The site on this PRC-barrel domain-containing protein from Eubacteriales posed a problem of mixed chemistry. A helical minibinder of 67 residues had to cover hydrophobic side chains spread over strands, loops and helices, while accommodating the exposed backbone groups and charged residues among them. All structures were computed, and each effect on binding was judged by a model's assessment of the interface rather than by experiment.

Target sequence: MIKGSEFIGLPIKRENEKMMDYRVKDLIYTNNGSTLLAFIIKSPKISNRSTKVVPFKKIKEIQREGLVISSENDIMFSHQVPEIQEALINPIKVIGFHIYNYHGELFGIIKDTIIEKKRGNVIALVISKGIIDDFVEGYSILPLVSYIEFQQDRIFLGDHELNTLFLEGGGLKKLLGIE

Starting binder sequence: SFVEELISRAKEARDTGNAEAFKEFTSDVVDNTDDRVHAQLAAEVNFFIFDKGGSFDDAISKLESLL

Modelled complex:
Amino acid sequence: MIKGSEFIGLPIKRENEKMMDYRVKDLIYTNNGSTLLAFIIKSPKISNRSTKVVPFKKIKEIQREGLVISSENDIMFSHQVPEIQEALINPIKVIGFHIYNYHGELFGIIKDTIIEKKRGNVIALVISKGIIDDFVEGYSILPLVSYIEFQQDRIFLGDHELNTLFLEGGGLKKLLGIE
Amino acid sequence: SFVEELISRAKEARDTGNAEAFKEFTSDVVDNTDDRVHAQLAAEVNFFIFDKGGSFDDAISKLESLL
């Protein structure tokens, strides 16, 4: 597994070559935030017209030292990939989004994503519940047990979804079939 | 059960001092399982130990509470 933040600054490399001058600048998620769609690339030249991207599906291997692609043609302009171009109109960044309950009370702020490396699925969120709670307990993890829809910069979750923390709350015994 | 497997591997890692083996096991479960709930539980226990600095003993106690 890998955290979304761990991709930032990773170089792009080809399978049989040294690191390229391209580095991950940012991530593009699907419009529902459930899957990593692509990487936004920081190139050595500033492009005025289109963002350079690497689709997640073009990554052959995720290594500690970089992201492996098969060909330089896997570094694309966003306009060459309609799904990515559409996602960039209103990008879902995920990190920094606010989680509210259905009473409008703030539950926390998304600090990171936990991603399974095979398909790029977001399986959990790293949550800050405030400066005092972060200092005493650290960040929390929120498993994504249901399909969540992001609306601008926020998510609304019910008590059922918010009580799914296994090691810090008792909600998931029933989902695992233990009770 | 998967919870029992996690407990067994966590105890082995604690008793042998091989925390890296447990980190790799839980990370590989997240990446390779077809069971989303197993992936999420593996990710939560991995995060508790390796990101929050939780002990193996505390993780084992919390996992045993699921049985």
């Amino acid at each position: 597994m890998i955290k979304g933040s761990e991709f930032i600054g990773l170089p792009i490399k080809r399978e049989n070559e040294k690191m390229m001058d391209y580095r991950v600048k940012d991530l593009i998620y699907t419009n529902n935030g459930s899957t990593l769609l692509a990487f936004i690339i920081k190139s050595p030249k500033i492009s005025n017209r289109s963002t350079k991207v690497v689709p997640f599906k073009k990554i052959k291997e995720i290594q500690r030292e970089g992201l492996v692609i098969s060909s330089e043609n896997d570094i694309m302009f966003s306009h060459q990939v309609p799904e990515i171009q559409e996602a960039l109109i209103n990008p879902i960044k995920v990190i920094g989004f606010h989680i509210y309950n259905y009473h409008g009370e703030l539950f926390g702020i998304i600090k990171d994503t936990i991603i399974e490396k095979k398909r790029g699925n977001v399986i959990a969120l790293v949550i800050s519940k405030g400066i005092i709670d972060d200092f005493v307990e650290g960040y929390s993890i929120l498993p994504l047990v249901s399909y969540i829809e992001f609306q601008q910069d926020r998510i609304f979750l019910g008590d059922h979804e918010l009580n799914t923390l296994f090691l810090e709350g008792g909600g998931l015994k029933k989902l695992l079939g233990i009770e | 059960s998967f919870v029992e497997e996690l407990i067994s591997r966590a105890k082995e890692a604690r008793d042998t001092g091989n925390a890296e083996a447990f980190k790799e096991f839980t990370s590989d479960v997240v990446d390779n399982t077809d069971d989303r709930v197993h992936a999420q539980l593996a990710a939560e226990v991995n995060f508790f130990i390796f990101d929050k600095g939780g002990s193996f003993d505390d993780a084992i106690s919390k996992l045993e509470s699921l049985l």

In the starting model, the binder's second helix lay against target residues Met1, Glu116 and Lys117. Its third helix ran along the target's Ile123, Ile141 and Pro143 to the loop carrying Phe166 and Leu167, and its fourth reached the target's Lys173. Every mutation was made in the binder, on the running best at the time.

Changing serine 27 to alanine, in the second helix, left the modelled interaction about as strong as before. The serine hydroxyl's hydrogen bond to the backbone of target Met1 disappeared, but the bond between the two backbones survived. The hydroxyl thus seemed dispensable, and the starting design remained the running best.

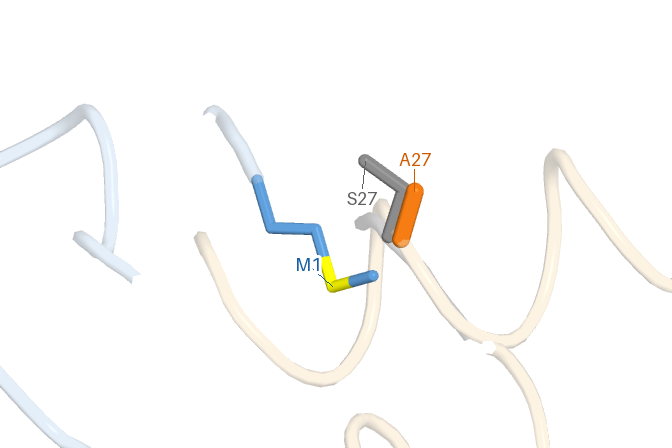
Serine 27 to alanine beside target Met1, with the old side chain in gray, the new one in orange and the target's residues in blue. These views use one predicted model apiece and draw its polar contacts as dashes; a bond that most other predictions lack is treated as absent in the text.

With serine 27 to lysine, the variant came out far behind in the prediction. The model could not place the binder with confidence, so there were no reliable contacts to compare. A long, charged side chain may have been hard to fit where the two backbones met.

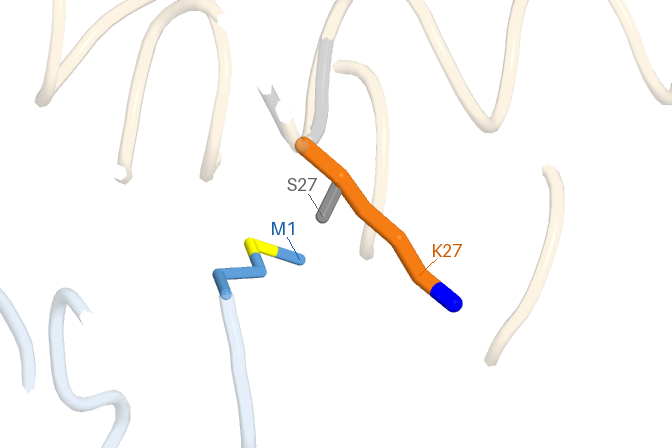
Serine 27 to lysine near target Met1, with the variant laid onto the earlier design's pose.

Mutating phenylalanine 47 to tryptophan, in the third helix, made no appreciable difference to the prediction. The larger ring still rested on target Val126, Tyr139 and Ile141, and it also reached Lys3 and Ile114 and hydrogen bonded to the Tyr139 backbone. Losses elsewhere may have offset this, including the salt bridge from binder Asp31 to target Lys117. Phenylalanine stayed.

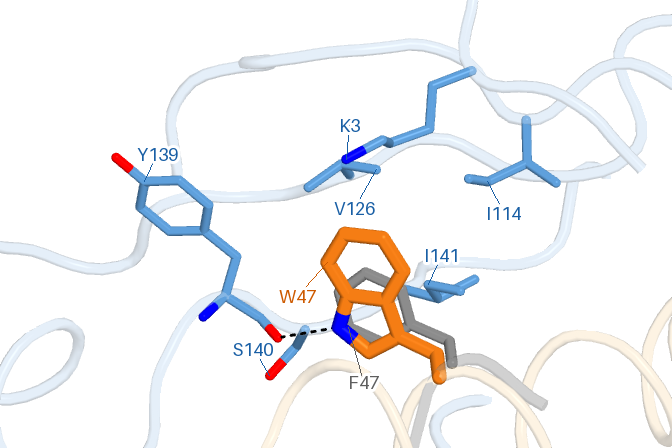
Phenylalanine 47 to tryptophan among target Lys3, Ile114, Val126, Tyr139, Ser140 and Ile141.

Glutamine 40 to valine, also in the third helix, was predicted to stabilize the complex. Valine gave up glutamine's hydrogen bonds to the backbone of target Ile123 and Leu144 but stayed against Pro143 and Val145, while binder Arg36 settled onto Ile123. A compact nonpolar group may have suited this patch better than an amide, which is costly to strip of water. This variant became the running best.

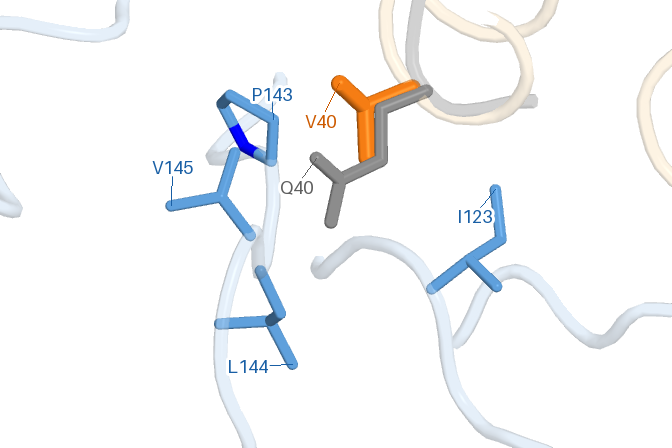
Glutamine 40 to valine beside target Ile123, Pro143, Leu144 and Val145.

The modelled interaction got weaker with phenylalanine 48 to leucine. In the running best, this third-helix ring lay against target Phe166, whereas leucine found no lasting partner. New salt bridges elsewhere did not compensate, suggesting that the ring's reach mattered, and it was retained.

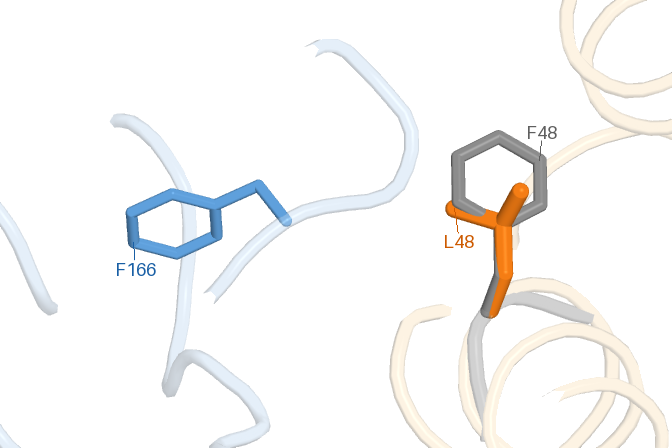
Phenylalanine 48 to leucine near target Phe166.

A variant combining leucine 41 to methionine with leucine 66 to methionine came out ahead in the prediction. In the third helix, residue 41 traded target Leu176 for Phe166. In the fourth, residue 66 lost its hold on target Leu167, Leu172 and Lys173. Flexible methionine may have fitted well against Phe166, but neither mutation was tested alone. Both were carried forward.

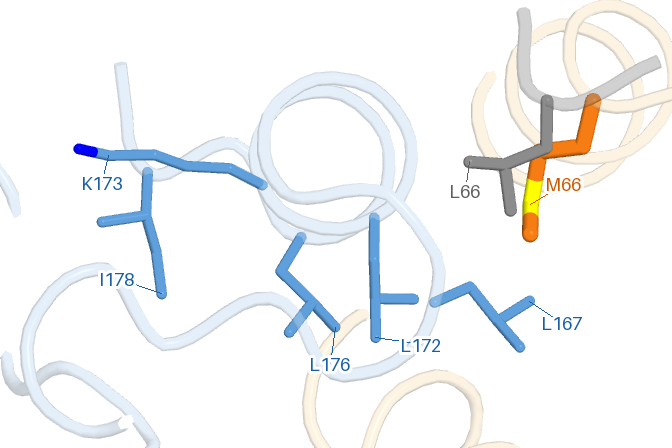
Leucine 66 to methionine near target Leu167, Leu172, Lys173, Leu176 and Ile178.

On this new background, phenylalanine 47 to tryptophan left the predicted stability essentially unchanged. The indole added target Ile114 to the existing contacts with Val126 and Tyr139 through Ile141. The pocket apparently had room for a larger ring without rewarding it, so the running best stood.

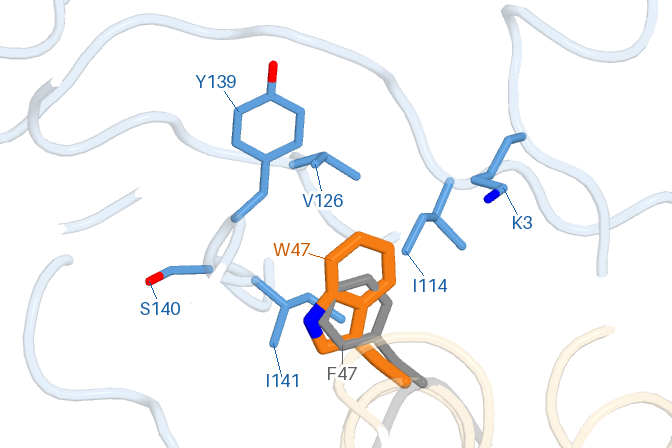
Phenylalanine 47 to tryptophan on the updated binder, with target Lys3, Ile114, Val126, Tyr139, Ser140 and Ile141.

Together, valine 37 to aspartate and methionine 66 to glutamine were predicted to destabilize the complex. Residue 37, in the third helix, went from grazing target Val145 to grazing Leu175, and residue 66 still had no consistent partner. The binder shifted, pulling its Met41 and Glu44 off target Phe166. A carboxylate in nonpolar surroundings was a plausible cause, though the glutamine could have contributed. Both were discarded.

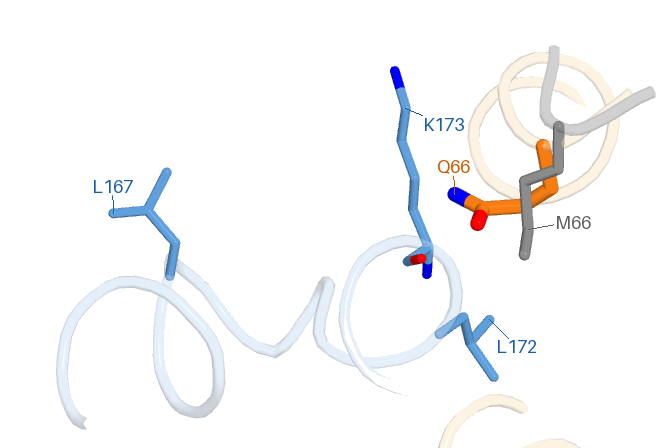
Methionine 66 to glutamine near target Leu167, Leu172 and Lys173.

Serine 27 to arginine weakened the modelled interaction and was not kept. The hydrogen bond to the backbone of target Met1 was lost, and arginine only brushed that residue. Since alanine had been tolerated and lysine had not, bulk or positive charge seemed a likelier problem than the missing hydroxyl.

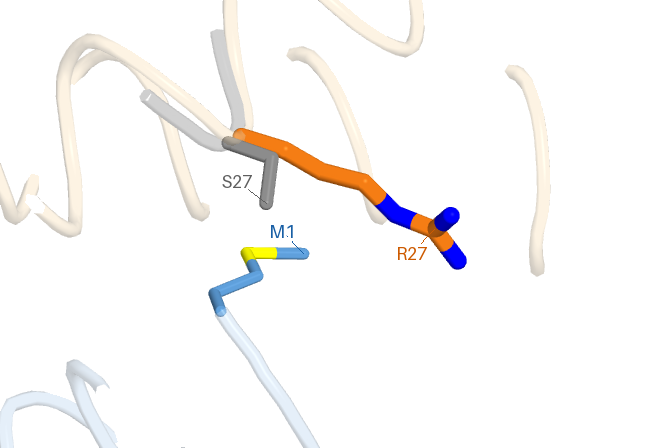
Serine 27 to arginine beside target Met1.

Pairing serine 65 to lysine with methionine 66 to leucine, both in the fourth helix, strengthened the modelled interaction. Neither residue at 65 held a persistent contact, but the restored leucine now lay on target Phe166, and binder Val45 picked up target Leu167. Better hydrophobic coverage could explain the gain, although lysine's share was unknown. The pair entered the running best.

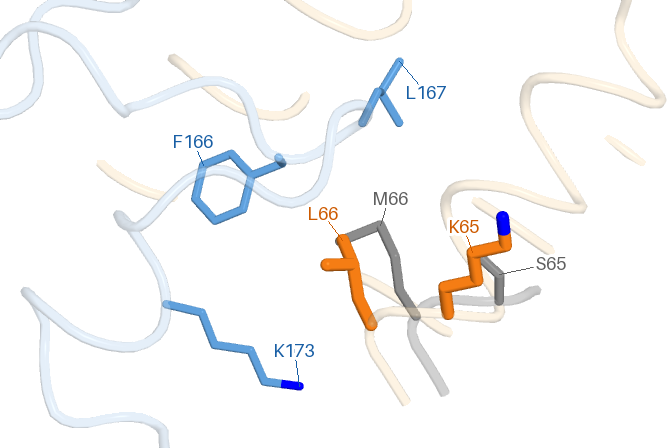
Methionine 66 to leucine and serine 65 to lysine near target Phe166, Leu167 and Lys173.

Leucine 66 to tryptophan came out ahead in the prediction. The residue kept target Phe166, extended to Lys173 and Ile178, and made a backbone hydrogen bond with Lys173. Binder Val3, Leu6 and Val45 also closed around Phe166. The broad indole probably helped complete a hydrophobic enclosure for that ring, and it was adopted.

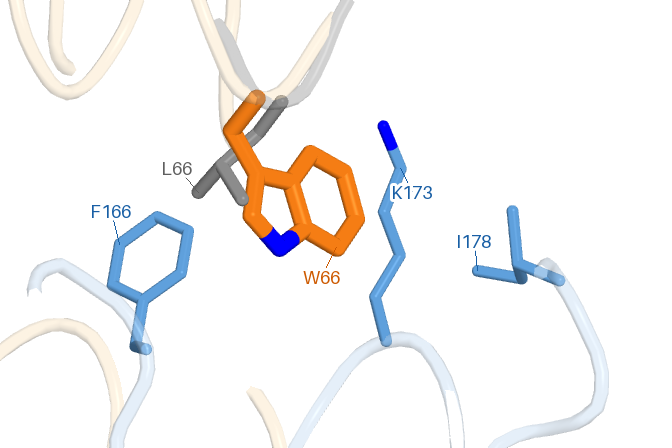
Leucine 66 to tryptophan with target Phe166, Lys173 and Ile178.

In the first helix, leucine 6 to threonine was predicted to destabilize the complex. The shorter, more polar residue no longer reached target Phe166, and binder Val3 and Val45 lost that ring too. This suggested that leucine supported the enclosure as a whole, and it stayed.

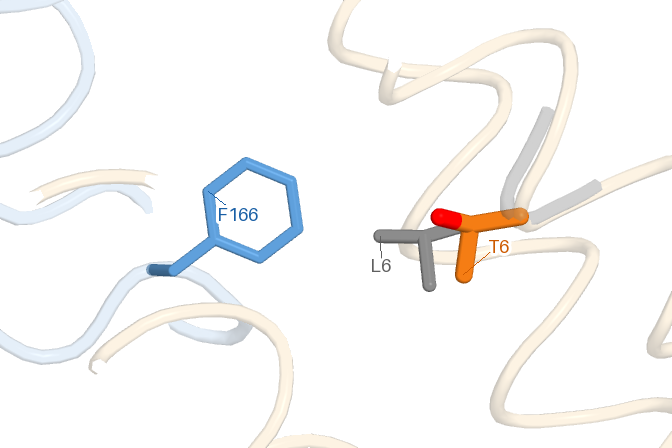
Leucine 6 to threonine near target Phe166.

Valine 37 to isoleucine came out about level in the prediction. Isoleucine kept target Leu176 and gained Val145, but binder Val40 lost Val145, so the contact appeared simply to change hands. The running best kept valine.

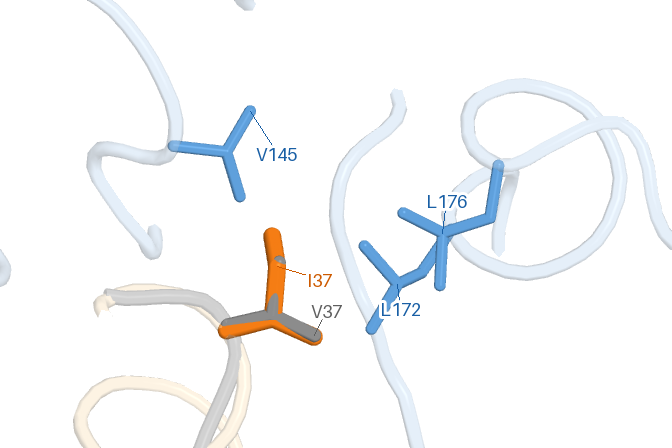
Valine 37 to isoleucine among target Val145, Leu172 and Leu176.

The modelled interaction became much weaker with arginine 36 to tryptophan, and no dependable binding arrangement emerged. From the third helix, arginine had hydrogen bonded to the backbone of target Val122 and Leu144 while lying along Ile123. A rigid indole presumably could not reproduce that reach and bonding pattern. The mutation was dropped.

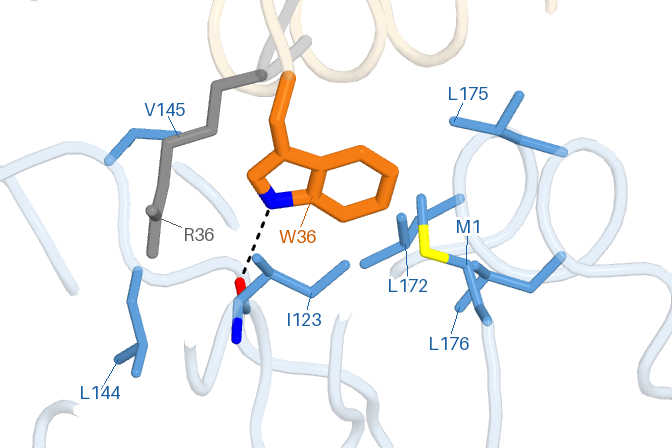
Arginine 36 to tryptophan near target Met1, Ile123, Leu144, Val145, Leu172, Leu175 and Leu176.

Valine 40 to isoleucine, combined with glutamate 44 to arginine, fell behind in the prediction. Isoleucine retained target Pro143 and exchanged Val145 for Ile123 and Leu172. Glutamate, in the third helix, had bonded to the backbone of target Phe166 and Leu167, whereas arginine bonded to that of Ile141, Leu165 and Leu167. The binder moved, and its Val3 and Leu6 left Phe166. Reversing the charge may have disturbed the loop's seating, but the mutations were not separated, and neither was kept.

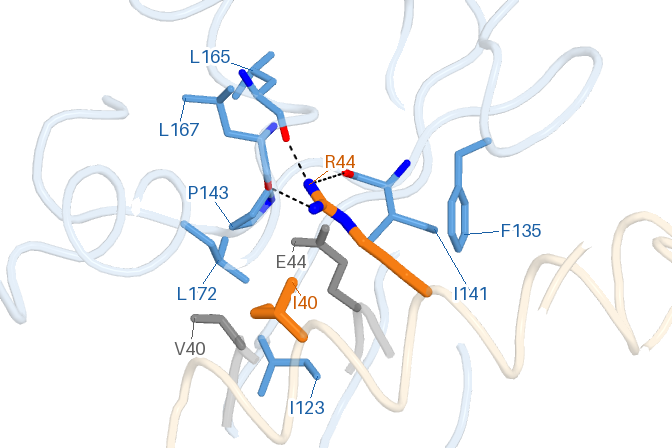
Glutamate 44 to arginine and valine 40 to isoleucine with target Ile123, Phe135, Ile141, Pro143, Leu165, Leu167 and Leu172.

Phenylalanine 47 to tyrosine was predicted to destabilize the complex severely. The ring kept target Val126 and Ile141 and touched Lys3, but lost Tyr139 and Ser140. Because tryptophan had been tolerated, size alone was an unlikely cause, and the hydroxyl may have been poorly accommodated at the ring's tip. Phenylalanine was retained.

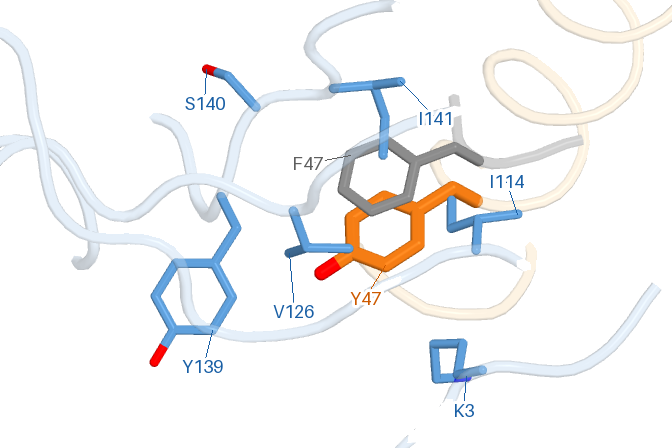
Phenylalanine 47 to tyrosine among target Lys3, Ile114, Val126, Tyr139, Ser140 and Ile141.

The best design overall carried glutamine 40 to valine, leucine 41 to methionine, serine 65 to lysine and leucine 66 to tryptophan. It came out far ahead of the start in the prediction, with a confidently modelled interface.

Final binder sequence: SFVEELISRAKEARDTGNAEAFKEFTSDVVDNTDDRVHAVMAAEVNFFIFDKGGSFDDAISKLEKWL

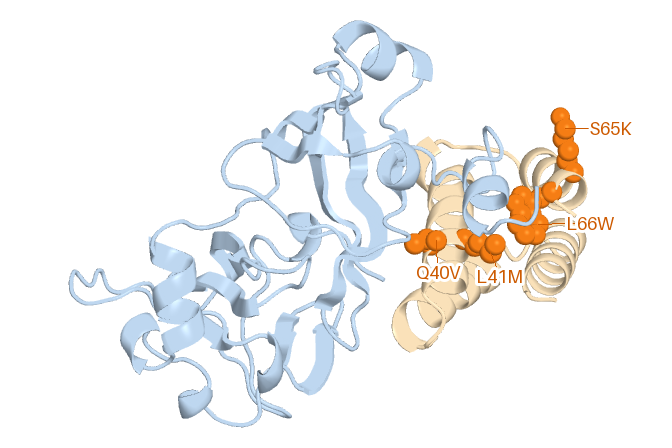
The whole final complex, with the target in pale blue, the binder in pale orange and the side chains that differ from the start as orange spheres.

The predictions favored a hydrophobic enclosure around target Phe166 and Leu167, with tryptophan at binder position 66, leucine at 6 and phenylalanine at 48. Met41 joined that enclosure, though its own contribution was never isolated. Along the third helix, they favored valine at 40 against target Pro143 and Val145, valine or isoleucine at 37, and phenylalanine or tryptophan at 47. Among polar contacts, they favored keeping Arg36 and, less certainly, Glu44, both bonded to the target's backbone. Position 27, beside target Met1, did best when small.

The changes to avoid, according to the model, were a long basic residue at 27, tryptophan at 36, tyrosine at 47, and smaller side chains at 6 or 48. Aspartate at 37 and arginine at 44 were also suspect, although each was tried only alongside another mutation.